# A helical minibinder against a DUF4291 domain-containing protein

Target, a DUF4291 domain-containing protein: MASPILRRMNVQATPPRYEIRAQHTAATVTVYQAYRPAIGLPAARDGRFPAAWKRDRMTWVKPSFLWMMYRCGWGAKEGQEVVLAVEVERAGLAWALANAELSHYVRGVHPDEAAWKQALRSAPARVQWDPERDLNLNPLPYRSLQLGLSGEAARRYADEWTVSIRDVTPLARDVHALVRAGDRDRAASLLPTETPLHLPAPRPLPVPSDG

Starting binder, 77 residues: DEEELEDEFDEVAAELYKLSEELFEKAVELKEAAKGGDPEDNEELKKKYDKLDEEYDKVFDKAEKLQDELDDEDEDE

Predicted starting complex, target first:
């Protein structure tokens, strides 16, 4: 019989279209960001974002490691050379998601485009559902979450919700090297275990089945 | 000027969503073809995916640049 961990990682059919999957505990959730060394290295060293991290900017967090690798090119992209695993309070993330707006207008969800834009501009967070990526960074037929945090949410993320920060650039490098070598099973074995995280979030149509 | 950048960002985000729906549809097609399909027939479908994914990536980069411009408009303080 397969191990519980393997069974969770290989949970049968295609995941639901709009499901948050993350490495998490009862109290925390791990999200990913990539920064230039001037921000990323002090953040990992000190376990908190440095003063140079701009708290008045929108910041995007991704629970999916592979989605982060797609965007940062395994840490090769300029300005995104340091990949961070940021462990955040589950309650803070839940609050952000409960107050988030979709990053785009969706006919049938929003009354009209003007109402959507007003709601978006007043929301402390926004949600974007992007195609999940496999080990070769090819798109998959289901989505992963991107959460944009601004204003109050961005400040609380950095100053209140952050529990720990790890520099996972070596992990990104190791997984990438195995993928390039064709060692896909070993590469997969290094990936964080990301499982369903049942938190509310705005979703475009069709309506999510898990609610 | 800041309002214009916000509108441009919103337009690019909408374009991203449309491209992501096209990518999703092609990903489903490729997965279904792989179940019982001929690998050679899948090669043409994969080329279409790669081309669409390149466009998605290009538009995503544009959205990121616009976000950076918006953040710069608010001063580095």
């Amino acid at each position: 019989m397969a191990s519980p961990i393997l069974r969770r990682m290989n949970v049968q059919a295609t995941p639901p279209r709009y499901e948050i999957r993350a490495q998490h505990t009862a109290a925390t959730v791990t999200v990913y960001q990539a920064y230039r060394p001037a921000i990323g290295l002090p953040a990992a060293r000190d376990g908190r974002f440095p003063a140079a991290w701009k708290r008045d900017r929108m910041t995007w967090v991704k629970p999916s490691f592979l989605w982060m690798m797609y965007r940062c090119g395994w840490g090769a992209k300029e300005g995104q050379e340091v990949v961070l695993a940021v462990e955040v309070e589950r309650a803070g993330l839940a609050w952000a998601l409960a107050n988030a707006e979709l990053s785009h207008y969706v006919r049938g969800v929003h009354p009209d485009e003007a109402a959507w834009k007003q709601a978006l501009r007043s929301a402390p967070a926004r949600v974007q559902w992007d195609p999940e990526r496999d080990l070769n960074l090819n798109p998959l037929p289901y989505r992963s979450l991107q959460l944009g945090l601004s204003g109050e949410a961005a400040r609380r993320y950095a100053d209140e919700w952050t529990v720990s920060i790890r520099d996972v650039t070596p992990l990104a490098r190791d997984v990438h090297a195995l993928v390039r070598a064709g060692d896909r099973d070993r590469a997969a074995s290094l990936l964080p275990t990301e499982t369903p995280l049942h938190l509310p979030a705005p979703r475009p149509l069709p309506v999510p089945s898990d609610g | 000027d800041e309002e214009e950048l916000e509108d441009e960002f919103d337009e690019v985000a909408a374009e991203l969503y449309k491209l992501s729906e096209e990518l999703f549809e092609k990903a489903v097609e490729l997965k279904e073809a792989a179940k019982g399909g001929d690998p050679e027939d899948n090669e043409e479908l994969k080329k279409k995916y790669d081309k669409l994914d390149e466009e998605y990536d290009k538009v995503f980069d544009k959205a990121e640049k616009l976000q950076d411009e918006l953040d710069d408009e608010d001063e580095d303080e």

The site combines an aromatic and proline-rich surface (target W67, Y70, P131 and P141) with many basic side chains. The binder covers it with two acidic helices. Helix 1 runs past target K117, R121, R143 and R17, while helix 2 crosses the aromatic patch toward target R71, K77 and R57.

All structures here are predictions, and each verdict on binding comes from scoring their interfaces, not from experiment. Every trial is compared with the parent sequence, meaning the best design up to that point.

## Positions facing target R71 and R126

Trial 1 makes E64F in helix 2, replacing a glutamate that forms salt bridges with target R71 and K77. The edit is expected to reduce affinity. The phenylalanine rests against R71 but cannot pair with its charge, and the bridge from binder D71 to target R57 also goes. Binder D57 picks up K77, apparently without making up the loss.

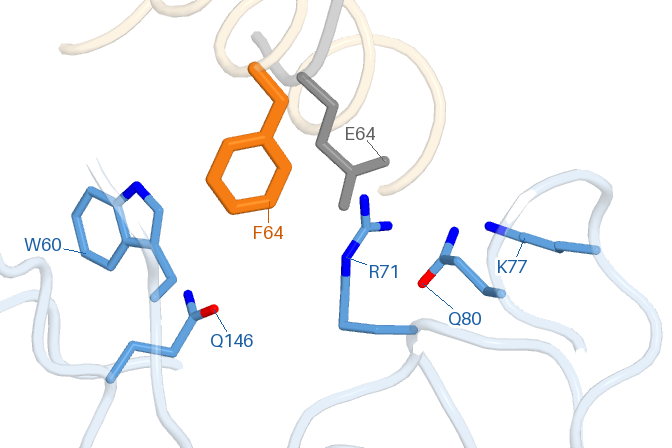
Close-up of E64F near target R71 and K77, with the old side chain gray, the new one orange and target residues blue. Dashes in these pictures mark polar contacts in a single prediction; a bond that most other predictions lack is treated as absent in the text.

Trial 2 is F9H, at a helix 1 position that only grazes target R126. The variant is superior by the score and becomes the parent sequence. Histidine has just as little contact with R126, so the local picture does not explain the gain. Elsewhere, binder Y17 meets target P208, binder D53 and D68 gain hydrogen bonds to target Y70 and R57 respectively, and binder E64 lets go of target K77.

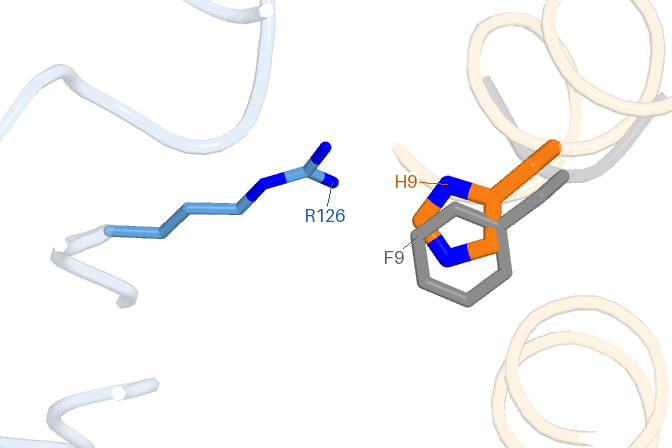
F9H beside target R126.

## The aromatic face of helix 2

In trial 3, F60S replaces a ring that lies against target W67 and R71. The predicted effect is strongly negative. Serine loses W67 and scarcely reaches R71, which suggests that the ring supplies important packing against the indole and the arginine side chain.

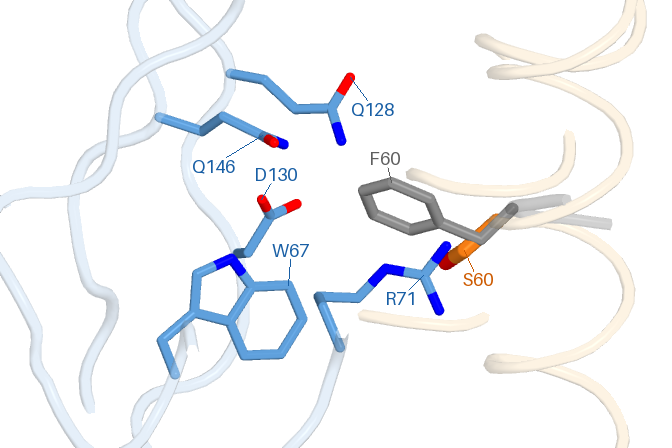
F60S with target W67, R71 and Q128.

Trial 4 tests Y56W. The binder's tyrosine sits against target W67 and Y70 and hydrogen-bonds to target D130. By the score, the variant is far inferior. Its placement is too uncertain for contacts to be read. Tryptophan is bulkier and lacks the hydroxyl, and either difference could matter.

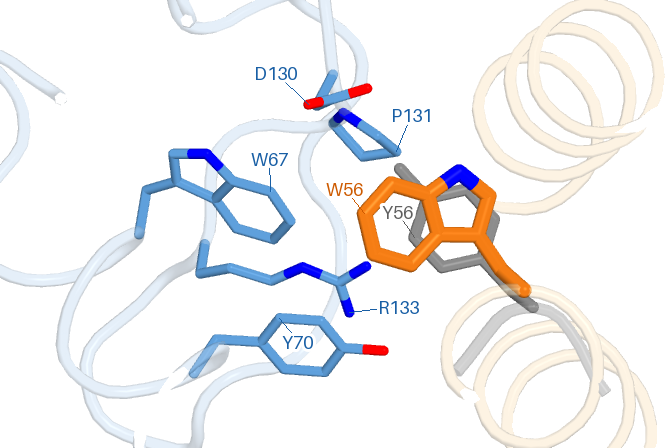
Y56W among target W67, Y70, D130 and P131.

## The charged flanks

Trial 5, D7N, neutralizes a helix 1 aspartate paired with target K117. Predicted affinity is essentially unchanged, and the parent sequence keeps D7. Asparagine hydrogen-bonds to the same lysine, so a neutral polar partner seems sufficient here.

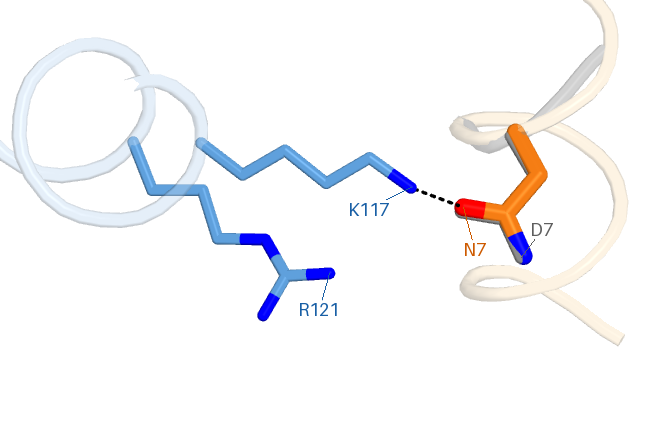
D7N near target K117 and R121.

Trial 6 introduces E64N, where the glutamate of the current parent sequence bridges to target R71. The predicted effect is negative. Shorter and uncharged, asparagine makes only marginal contact with the arginine, a likely cause of the decline. Several helix 1 contacts also drop out, including the bridge from binder D10 to target K117.

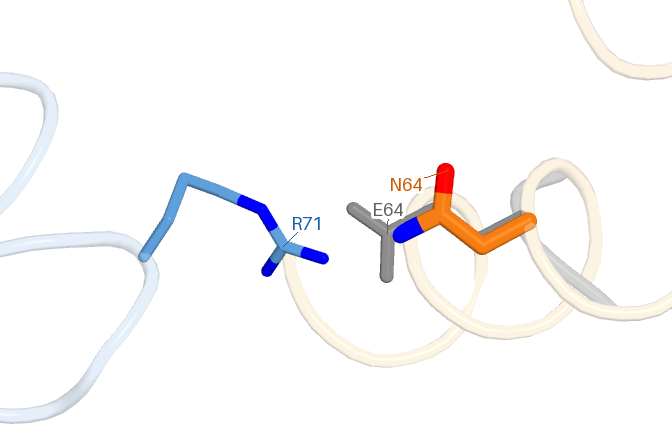
E64N next to target R71.

With D61F, trial 7 replaces a helix 2 aspartate that pairs with target R71 and K77. This is expected to reduce affinity sharply. The ring finds no stable partner on the target, and nearby binder D57 loses its own bridge to R71. The acids here probably work as a cluster, which a hydrophobic substitution disrupts.

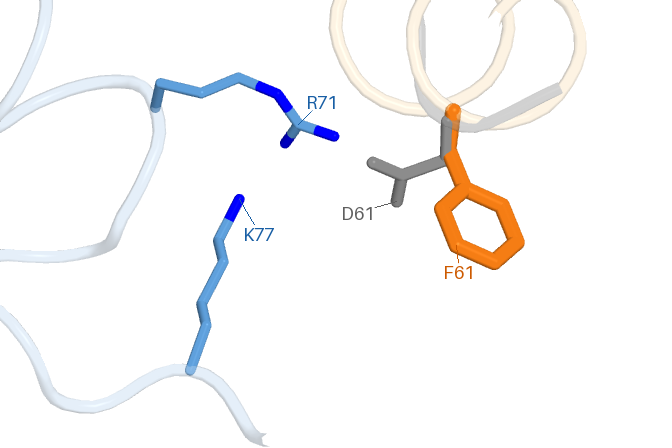
D61F facing target R71 and K77.

Trial 8 makes E6Q, changing a helix 1 glutamate that forms a salt bridge with target R121. The result is inferior by the score. Glutamine is similar in size yet hardly contacts the arginine, pointing to charge as the useful property. Neutralizing an acid thus appears more costly here than at neighboring position 7.

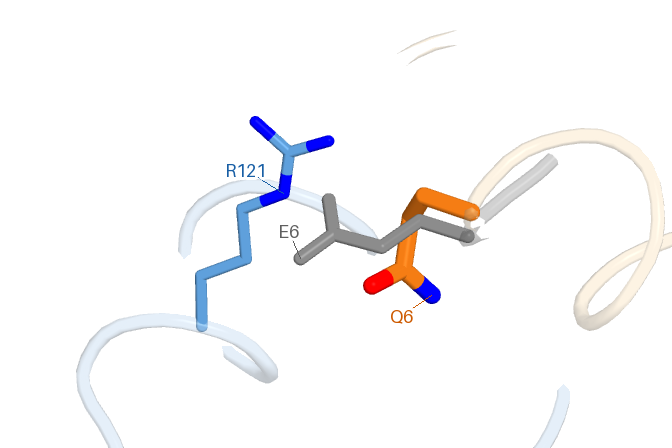
E6Q beside target R121.

## The middle of the two helices

Trial 9, F60E, puts an acid in place of the binder ring that covers target W67 and R71. A large reduction in affinity is expected. The glutamate forms a salt bridge with R71 and a hydrogen bond to target Q128, but it leaves W67 and sits close to the like charge of target D130. The new polar contacts appear to be a poor exchange for aromatic packing.

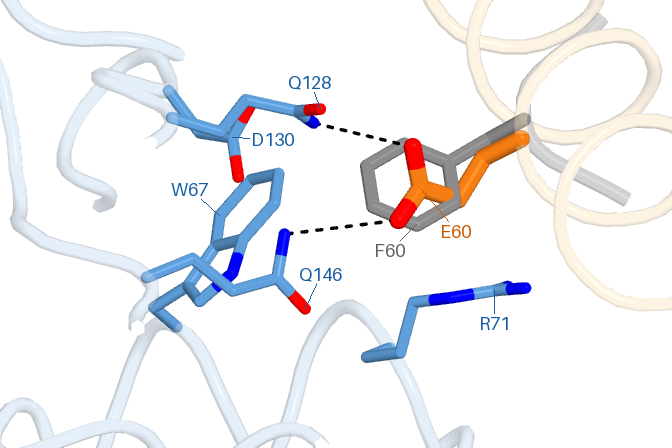
F60E among target W67, R71, Q128 and D130.

Trial 10 is L23P, at a helix 1 leucine touching target P131 and P139. The variant scores as far inferior. Proline holds no consistent contact with the target, and binder D10, Y17 and A27 lose contacts too. Because proline lacks the backbone NH that a helix needs, distortion may contribute alongside the lost hydrophobic contact.

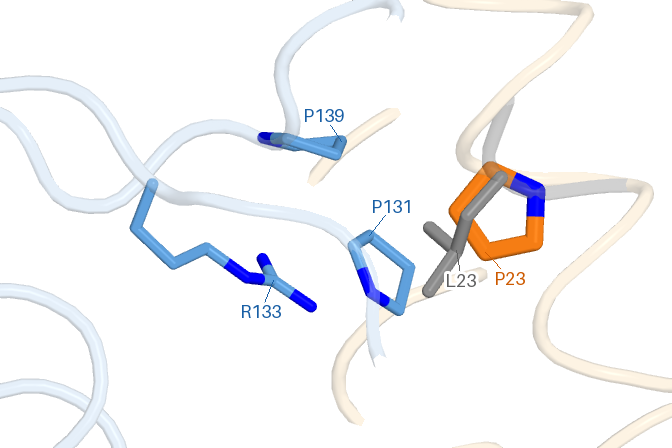
L23P near target P131, R133 and P139.

In trial 11, F60W enlarges the binder's ring against target W67 and R71. The predicted effect is negative, though less so than with serine or glutamate. Tryptophan retains these partners, reaches target W60, Q128, D130 and Q146, and hydrogen-bonds to D130. The added contacts do not account for the decline. Taken together, the variants suggest that this spot suits an aromatic ring, with phenylalanine the better fit.

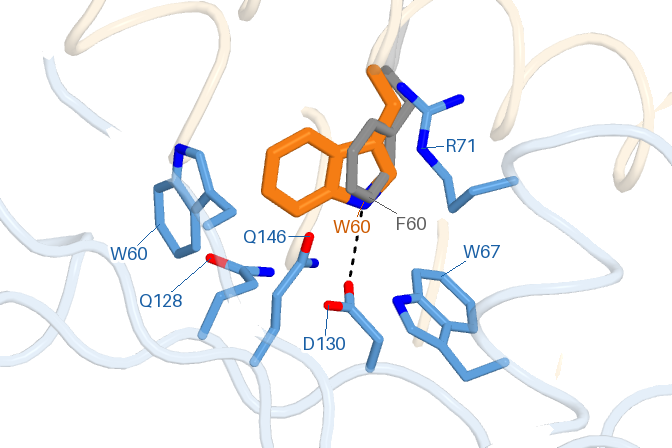
F60W surrounded by target W60, W67, R71, Q128, D130 and Q146.

Trial 12 makes E21W, replacing a helix 1 glutamate that bridges target R17 and R143. This edit is expected to reduce affinity. The indole only brushes those arginines and target Y18, so it seems to give up charge pairing for very little packing.

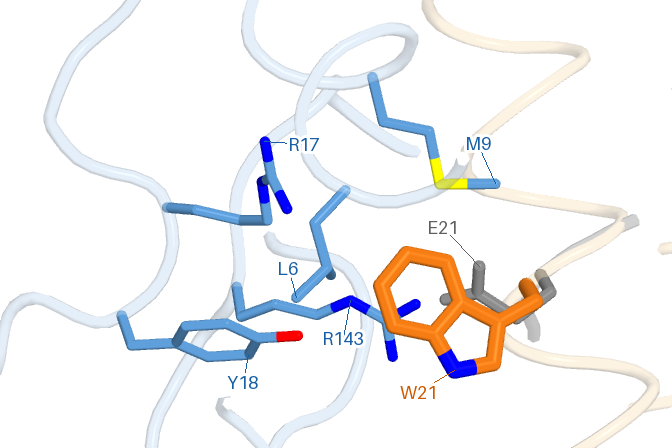
E21W with target R17, Y18 and R143.

Trial 13 combines F24Y/A27Q in helix 1. Binder F24 lies against target R17 and P141, and binder A27 against target P139 and L140. The pair is expected to enhance affinity, and both edits join F9H in the parent sequence. Tyrosine keeps the old ring's partners, while glutamine hydrogen-bonds to the P139 backbone and touches L140 and P141. Binder E64 also regains target K77, although a few polar contacts are lost elsewhere. The backbone bond is a plausible benefit, but neither edit is tested alone, so neither can take the credit.

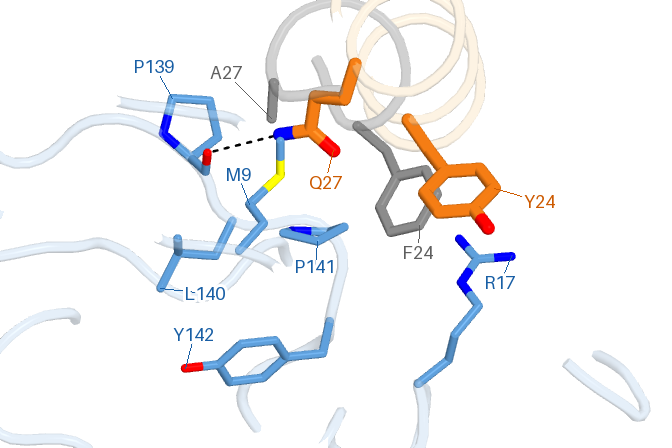
F24Y/A27Q beside target R17, P139, L140 and P141.

## Helix 2 along the basic surface

Trial 14, E64D, shortens the binder glutamate that now bridges target R71 and K77. The predicted effect is large and negative. Aspartate keeps R71 but loses K77, and binder L23 comes away from target P139. Charge alone is evidently insufficient, and the reach of glutamate probably matters too.

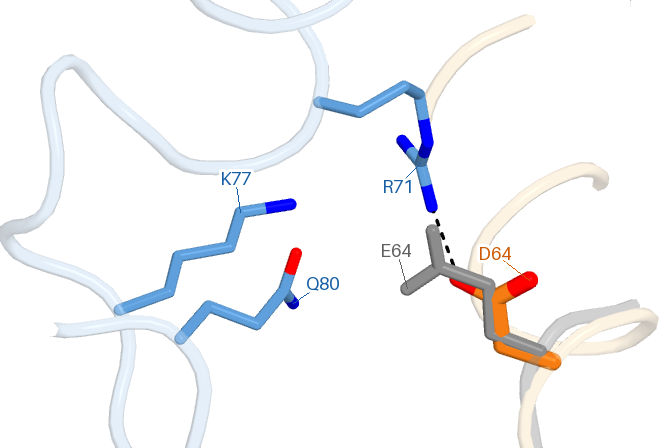
E64D near target R71, K77 and Q80.

Trial 15 applies E64F to the current parent sequence, again replacing the glutamate paired with target R71 and K77. By the score it is far inferior, a larger setback than in trial 1. The ring makes little contact with R71. Binder D57 shifts from target Y70 to K77, and binder Y56 loses target P131. All the substitutions at position 64 are consistent with a need for both length and negative charge.

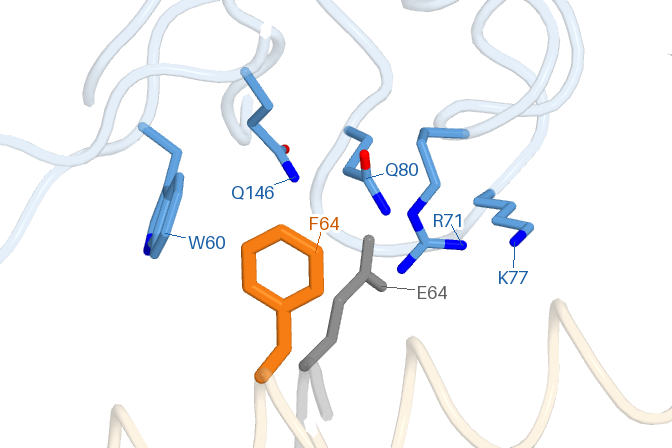
E64F with target W60, R71 and K77.

Trial 16 tests D57W, at a binder aspartate that hydrogen-bonds to target Y70 and pairs with target R71. Affinity is expected to fall steeply. The prediction does not settle on a reliable binding arrangement, so the cause is uncertain. A bulky indole cannot replace the carboxylate's interactions and may also crowd the site.

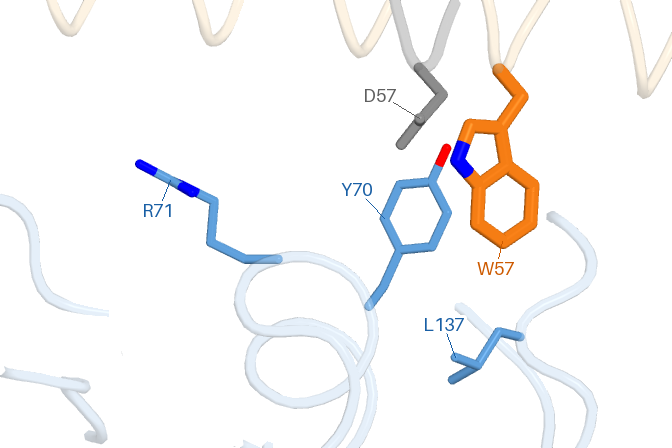
D57W near target Y70, R71 and L137.

Trial 17 makes D71E at the end of helix 2, where the binder's aspartate rests against target R57. The variant is superior by the score, and the edit is carried forward. Glutamate hydrogen-bonds to target Y35 and T59 and lies against them and M58. The extra methylene plausibly brings this surface within reach. Contacts shift elsewhere too: binder D10 gains a bridge to target R126, while binder D53 loses its bridge to target R133 and binder Y56 leaves target W67.

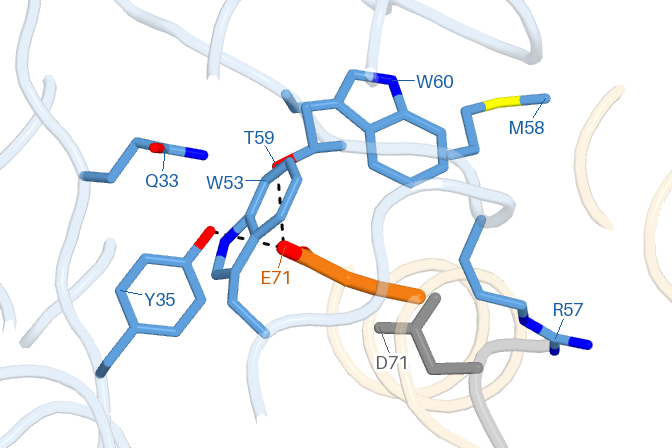
D71E near target Y35, R57, M58 and T59, with the old binder laid onto the new pose.

## The assembled interface

The best design overall carries F9H/F24Y/A27Q/D71E. It is far superior to the starting binder by the score, and its interface is predicted with confidence.

Final binder: DEEELEDEHDEVAAELYKLSEELYEKQVELKEAAKGGDPEDNEELKKKYDKLDEEYDKVFDKAEKLQDELEDEDEDE

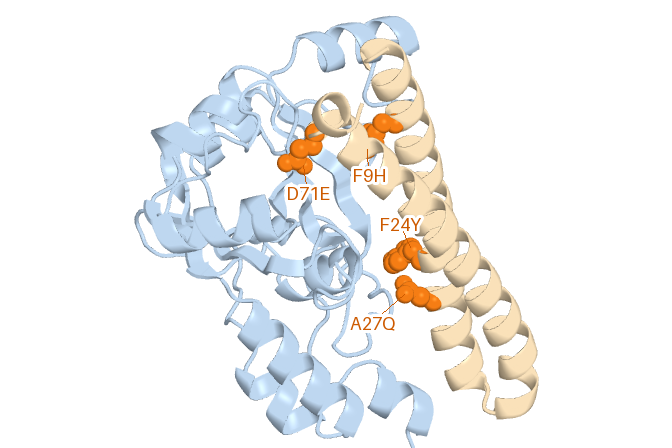
The whole final complex, with the target pale blue, the binder pale orange and side chains that differ from the start as orange spheres.

## What the target wants

The predictions favor an aromatic center with well-placed acids around it. In helix 2, keep binder F60 against target W67, Y70 and R71, and binder Y56 against target Y70 and P131. Toward the basic patch at target R71 and K77, they favor aspartates at binder positions 57 and 61 and specifically glutamate at 64, although D61 has no clear contact in the final model. Glutamate is also preferred at binder position 71, where it reaches target Y35 and T59.

In helix 1, the models favor binder E6 opposite target R121 and binder E21 between target R17 and R143. Position 7 accepts asparagine as well as aspartate. Binder Y24 and Q27 are supported as a pair along target P139 to P141, and H9 helps for reasons its own contacts leave unclear.

The changes to avoid, on these predictions, are aromatic replacements for the acids at 21, 57, 61 and 64, tryptophan at 56 or 60, small or acidic residues at 60, and proline in place of L23. Extra contacts are no guarantee of higher predicted affinity, and even a one-carbon change in an acid's length can help or hurt according to where its partners lie.